The binder covers a largely hydrophobic helix and the neighbouring loops on a type III effector from Pseudomonas. It is a 67-residue minibinder, with a hairpin of two strands followed by two helices.

Target sequence: MTYSNSTPFLNVTPLGVRQKTTPLTTTSTPGIFANVLQKTILEKEAPHTILRGGELRHKLMAQAENHPSEASFLATQYAHNSLNGEAVDLSDYPVIRYCATGKVVTPESSAYFQKIEGWMHKERRALYEEEHLKGTPAAKILEKILNFNDSLPKAFRDMANW

Starting binder: QKYDDSITYNILVGGFFFFLTAKEFIEALELSAAKLRKMVRATNSPEKKEILLKSLKVIEELKKFVQ

Computed backbone of the complex, before any changes:
Amino acid sequence: MTYSNSTPFLNVTPLGVRQKTTPLTTTSTPGIFANVLQKTILEKEAPHTILRGGELRHKLMAQAENHPSEASFLATQYAHNSLNGEAVDLSDYPVIRYCATGKVVTPESSAYFQKIEGWMHKERRALYEEEHLKGTPAAKILEKILNFNDSLPKAFRDMANW
Amino acid sequence: QKYDDSITYNILVGGFFFFLTAKEFIEALELSAAKLRKMVRATNSPEKKEILLKSLKVIEELKKFVQ
């Protein structure tokens, strides 16, 4: 889910459909700035459907297994770049909310996120490096990285929209 | 906060999800500001002008979030 604009397979995700993670129950009609910004982005970028956890996992594992030449890239990308930041709704800026829950971002919630993120990067990098040095196949490494991400606290995963 | 071109902003705006690099996000904000400035110049209504100016201020402030 992280640096998907660098991954060819993620660009085939259907246009943004508002479902699955329904922070949408709190979505309001966007104001003028959000509408102008959204339309401006759409001139250059396709929107994404957000795939969470299990559905994303199935897609990534199928890609790694059907296209082994890309498995190493996927394992590296998710080991280093997944869950790298809070996933936020900016439609009511300066009020910033988490996409997944609609809860307001606060200094306290961001401090919690940064704490877990720091621990995650340390542990996940160690996991990747250990498996890579052992010669573990890239698709298996990817699977272990996705399992690690799925084991993270739910509150943290909701903040990163995982 | 440290800037890195590999960082992707995972945002919802206007009802759509986007994954943008900092460069892509800033470019979109700058173009949006230009569009809003044009709309301000074209309006005769003080009420509409005030709304557009507030929107422009939000866009300019949002650039600080990316940086």

The hairpin forms backbone hydrogen bonds with target H48, V88 and L90. The binder's first helix lies against target V36, L37 and T40, and its second against target I32, F33 and Y93. All structures and binding effects described here are computed predictions, not laboratory measurements. Each variant adds one mutation to the best design so far and is compared with that design.

## G14A

Q: In summary, what does G14A do to binding?

A: Predicted binding is greatly reduced, and the mutation is dropped. Binder G14, in the hairpin loop, only grazes target A34, Q38 and S91. With alanine, no reliable bound structure emerges. The turn may need glycine's backbone freedom, or may lack room for even a methyl group.

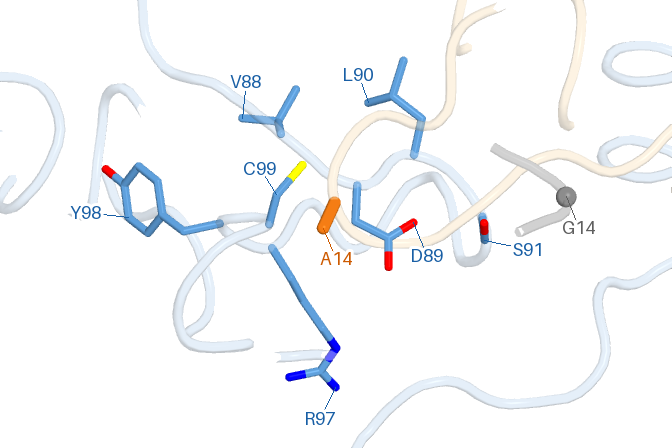
G14A near target V88, D89, L90 and S91, with the old residue in gray, the new one in orange and the target in blue. Each close-up shows one of several predicted models, with close polar atoms joined by dashes; only those that persist from model to model count as bonds in the text.

## S32A

Q: Is S32A likely to strengthen binding?

A: No, it is predicted to weaken it greatly. Binder S32, in the first helix, hydrogen-bonds to target T40. Alanine rests against target L37 and T40 but has no hydroxyl to make that bond, and binder S55 also loses contact with target I32. The added nonpolar contact seems a poor substitute, so serine stays.

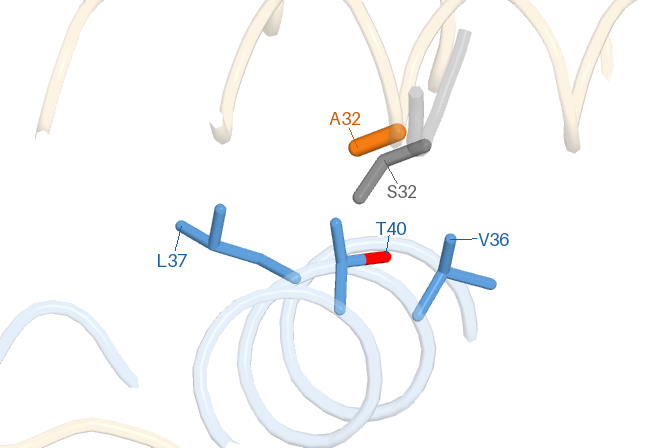
S32A beside target V36, L37 and T40.

## F18L

Q: What consequence does F18L have for binding?

A: Modelled binding becomes much weaker. Binder F18, on the second strand, lies against target Q38, I41, L42 and P47. With leucine, the binder has no convincing placement. Leucine is also hydrophobic, so the site probably needs the size and flat face of the ring, which is retained.

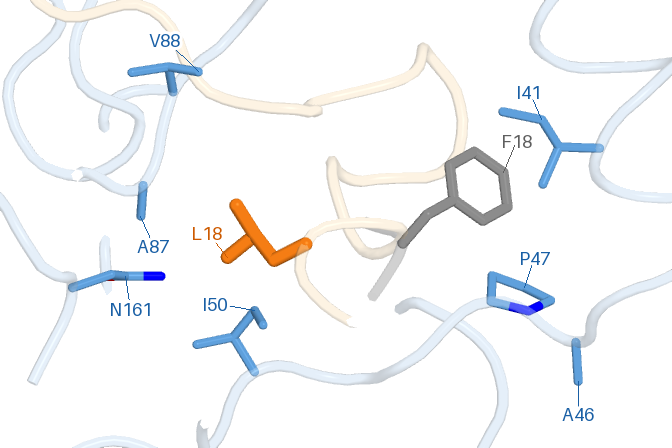
F18L with target I41, A46, P47 and V88.

## G15Q

Q: How would you describe the impact of G15Q?

A: Strongly negative, according to the prediction. Binder G15, in the hairpin loop, has no lasting contact with the target, yet glutamine leaves the complex uncertain. Lost contacts cannot explain this. Glycine may instead be needed to shape the turn, and it stays.

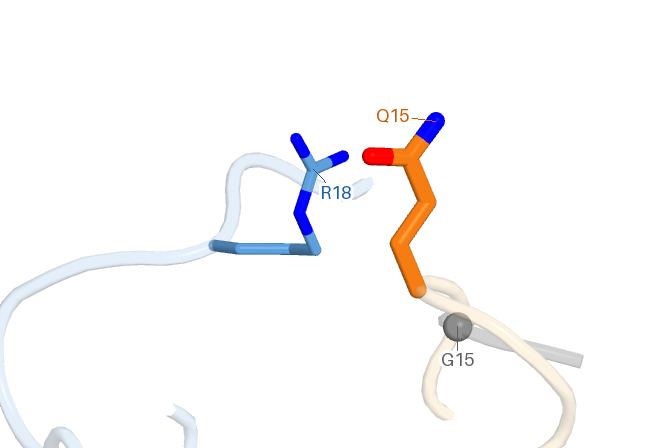
G15Q with target R18.

## G14N

Q: What is the overall effect of G14N?

A: Predicted binding falls steeply, and the variant is set aside. Glycine's light touch on target A34, Q38 and S91 gives way to no dependable binding arrangement. Asparagine often suits turns, but fares poorly here, as alanine does. This suggests that the position has little tolerance for a side chain.

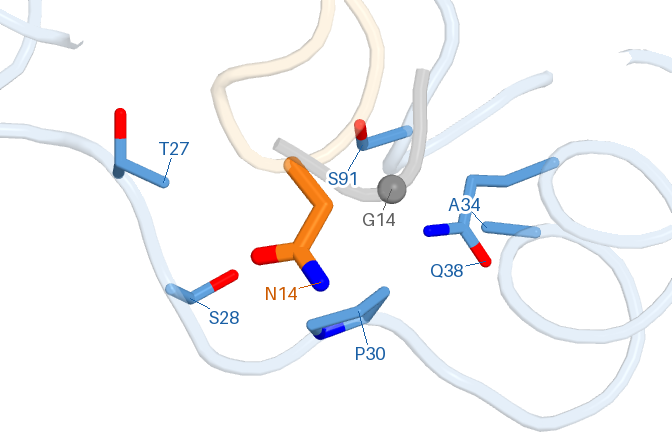
G14N near target P30, A34, Q38 and S91.

## G15A

Q: Is G15A likely to improve binding?

A: No, it is expected to weaken it sharply. Binder G15 has no stable target contact to lose, but with alanine the binder cannot be placed with confidence. Since a small side chain fares poorly as well as a long one, backbone geometry is a likelier cause than bulk. Glycine is kept.

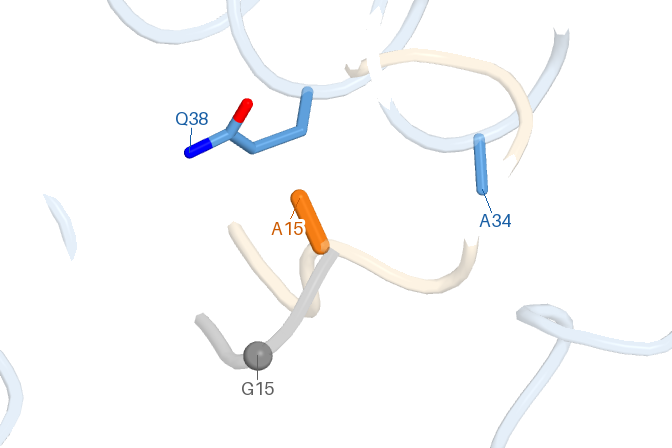
G15A near target A34 and Q38.

## F25W

Q: What follows for binding from F25W?

A: Computed binding becomes far weaker, so phenylalanine remains. Binder F25, in the first helix, sits against target L90. Tryptophan yields no trustworthy complex. It preserves aromatic character, but its larger double ring may not fit the space between the binder and this leucine.

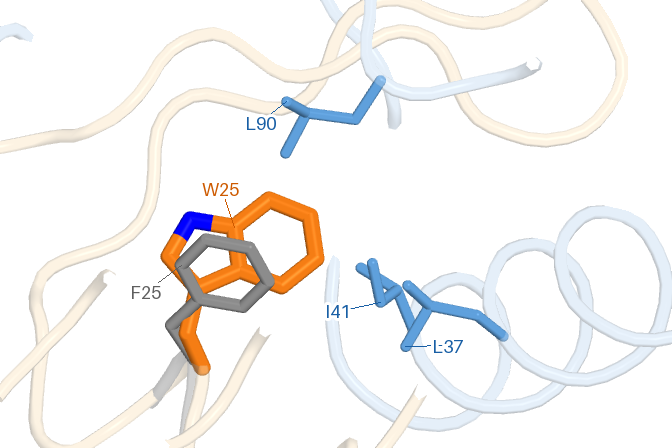
F25W beside target L37, I41 and L90.

## L29V

Q: How would you describe the effect of L29V?

A: Very negative, the prediction suggests, and it is not kept. Binder L29, in the first helix, touches target L37, whereas valine meets target F33 and the binder shifts. Binder V13, F18 and F25 gain contacts with target P30, L37 and F33, respectively. However, binder F17 loses its backbone bond to target H48, and binder F18 leaves target I41 and P47. Leucine's length and shape probably help hold the hairpin in position.

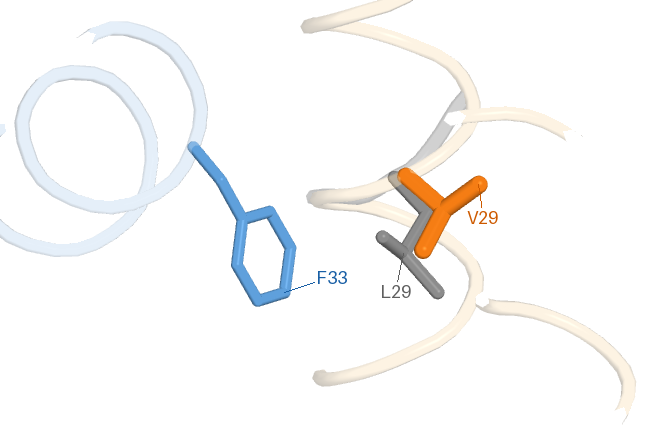
L29V with target F33.

## L29Q

Q: In short, how does L29Q affect binding?

A: Predicted binding is much reduced, and leucine stays. In place of binder L29's contact with target L37, glutamine gives no well-defined bound position. It has the reach that valine lacks, but brings a polar amide to a greasy surface. Together, the two variants suggest a need for both leucine's shape and its hydrophobicity.

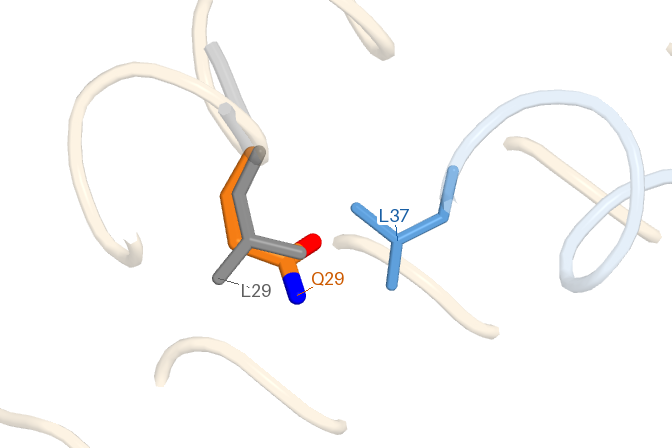
L29Q beside target L37.

## S32W

Q: Is S32W likely to tighten binding?

A: No, a large weakening is predicted, and the mutation is discarded. Tryptophan removes the hydroxyl that binder S32 offers to target T40, and no credible complex results. Its bulk may also crowd the target's helix. Since alanine fares badly too, the site appears to want a small side chain that can hydrogen-bond.

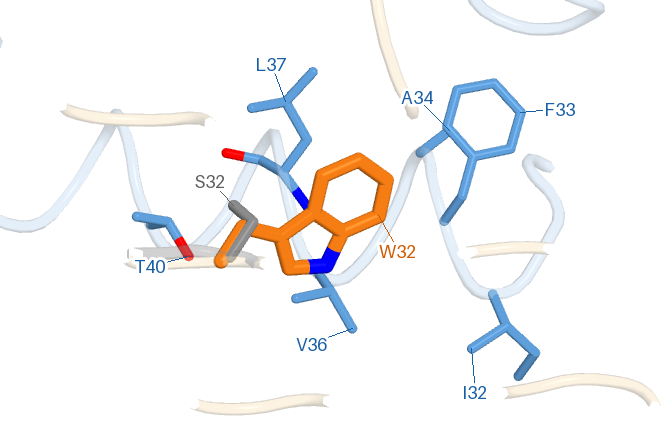
S32W against target F33, V36, L37 and T40.

## F17H

Q: What consequence does F17H have for binding?

A: Predicted binding becomes stronger, and this variant is now the best design so far. On the second strand, histidine keeps phenylalanine's backbone bond to target H48 and its contacts with target I50 and C99. These unchanged contacts do not explain the gain. A smaller, more polar ring may simply suit this spot among the target's loops.

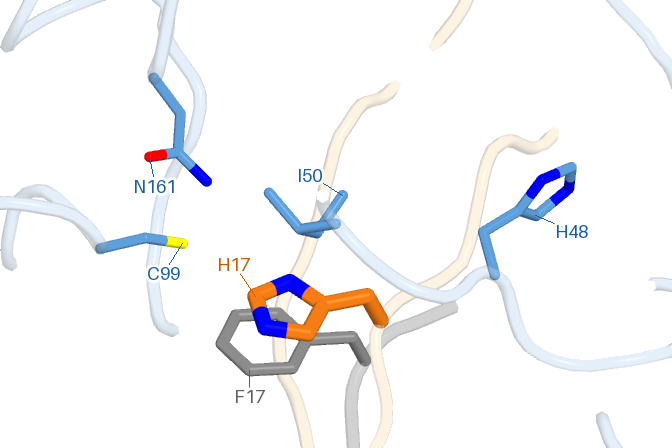
F17H with target H48, I50, C99 and N161.

## L62K

Q: How would you rate the impact of L62K?

A: Strongly negative in the model, so the F17H design stands. Binder L62, in the second helix, nestles against target F33 and Y93. With lysine, the binder's position becomes uncertain. Placing a charge against these aromatic rings probably costs more than lysine's hydrocarbon stem can repay.

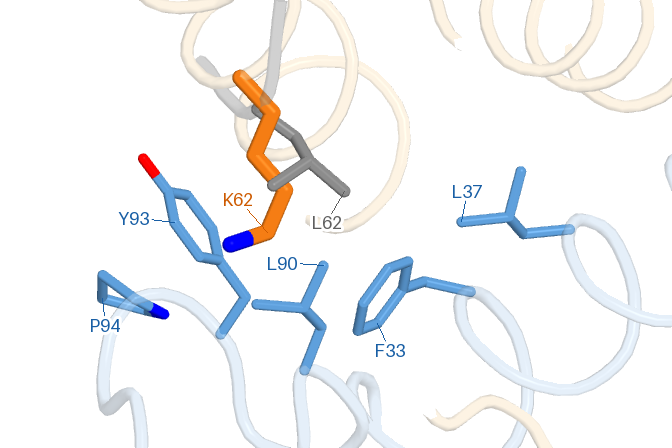
L62K near target F33, L90 and Y93.

## E61Q

Q: In summary, what does E61Q do to binding?

A: Expected binding drops sharply, and glutamate is retained. Binder E61, in the second helix, makes a hydrogen bond to target Y93 that involves backbone atoms. Glutamine is similar in size, yet produces no reliable complex. The contact alone does not explain this, although the lost negative charge may matter.

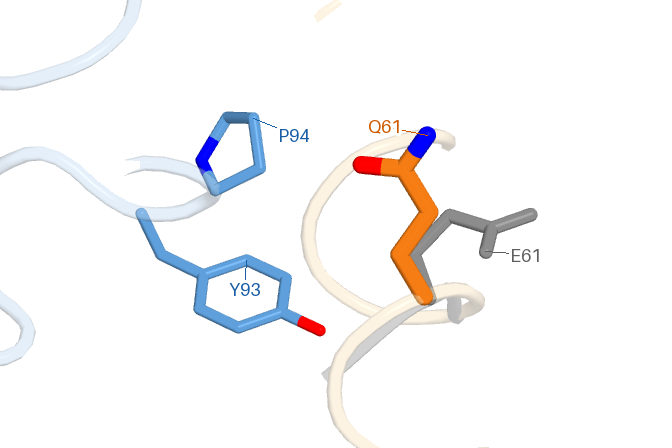
E61Q beside target Y93 and P94.

## F16K

Q: Is F16K likely to strengthen binding?

A: Yes, it is predicted to, and it joins F17H in the best design so far. Binder F16, on the second strand, touches target Q38, L42 and P47. Lysine gives up L42 but keeps the others. Meanwhile, binder G14 gains a backbone hydrogen bond to target Q38, binder F18 reaches target A46, and binder F65 regains contact with target Y93. A flexible side chain may let the hairpin settle more closely, with its stem providing contact and its charge facing water.

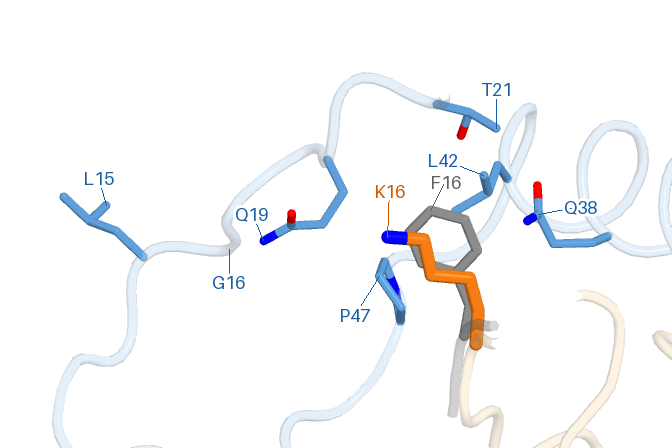
F16K near target Q38, L42 and P47.

## F65R

Q: What does F65R mean for binding?

A: Modelled binding becomes much weaker, and the variant is passed over. Binder F65, near the end of the second helix, lies against target L90, Y93 and I96, while arginine finds no lasting partner. The binder shifts, and its S32, I51 and E61 lose their contacts with target L37, I32 and Y93, respectively. The ring probably anchors this helix on a hydrophobic patch that does not suit a charge.

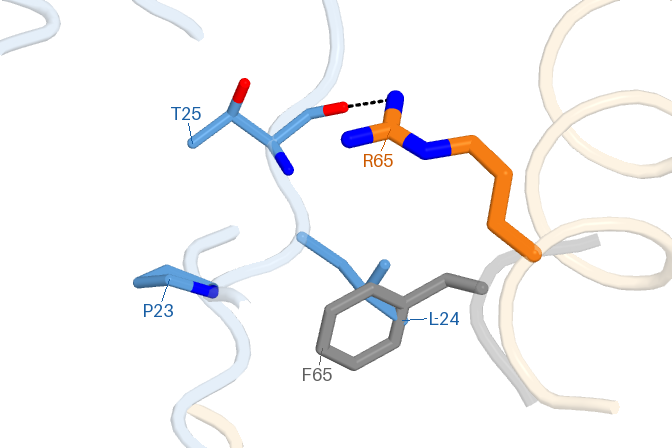
F65R with target P23, L24 and T25.

## E61A

Q: How would you describe the impact of E61A?

A: Heavily negative, by prediction, so glutamate stays. Alanine touches target Y93 but lacks the hydrogen bond that binder E61 makes. The binder moves, separating its S32 from target L37 and its F65 from target Y93. Both alanine and glutamine remove the carboxylate, which suggests that this group helps position the helix, though how is unclear.

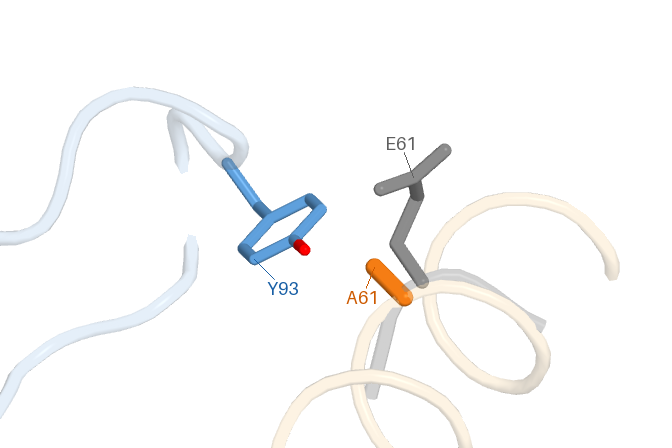
E61A beside target Y93.

## E24R

Q: What is the net effect of E24R on binding?

A: Predicted binding is essentially unaltered, and the mutation is not carried forward. Binder E24, in the first helix, sits near the like charge of target E45. Arginine turns that pairing into a salt bridge. The lack of benefit may reflect exposure to water, which screens both repulsion and attraction.

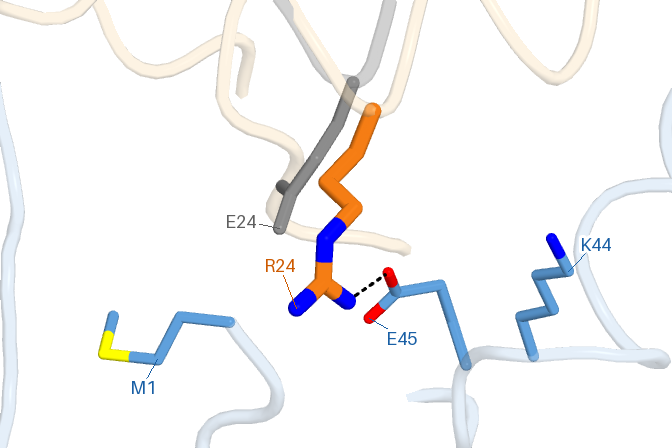
E24R near target K44 and E45.

## What the target wants

The best design overall carries F16K and F17H, and is predicted to bind far better than the starting binder, with a confidently modelled interface.

Final binder: QKYDDSITYNILVGGKHFFLTAKEFIEALELSAAKLRKMVRATNSPEKKEILLKSLKVIEELKKFVQ

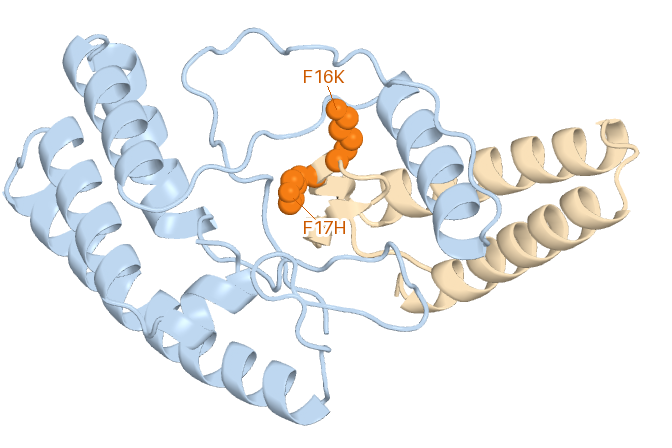
The whole final complex, with the target in pale blue, the binder in pale orange and the side chains at binder positions 16 and 17 as orange spheres.

The predictions favor a hairpin that bonds through its backbone to the target's loops, with binder N10 and L12 meeting target V88 and L90, and binder H17 meeting target H48. They favor glycine at binder positions 14 and 15, lysine over phenylalanine at 16, and histidine over phenylalanine at 17.

Close-fitting hydrophobic side chains appear to carry much of the interface: binder F18 against target I41, L42 and P47, binder F25 against target L90, and binder L29 against target L37. In the second helix, binder L62 and F65 cover the patch around target Y93. The favored polar contacts come from a small hydroxyl at binder position 32, for target T40, and glutamate at binder position 61, beside target Y93.

The predictions argue against adding side chains to the glycine turn, shrinking binder F18 or L29, and placing tryptophan at binder positions 25 or 32. They also disfavor polar or charged replacements for binder L29, L62 and F65, and removing the charge of binder E61. A salt bridge to target E45 brings no clear predicted gain.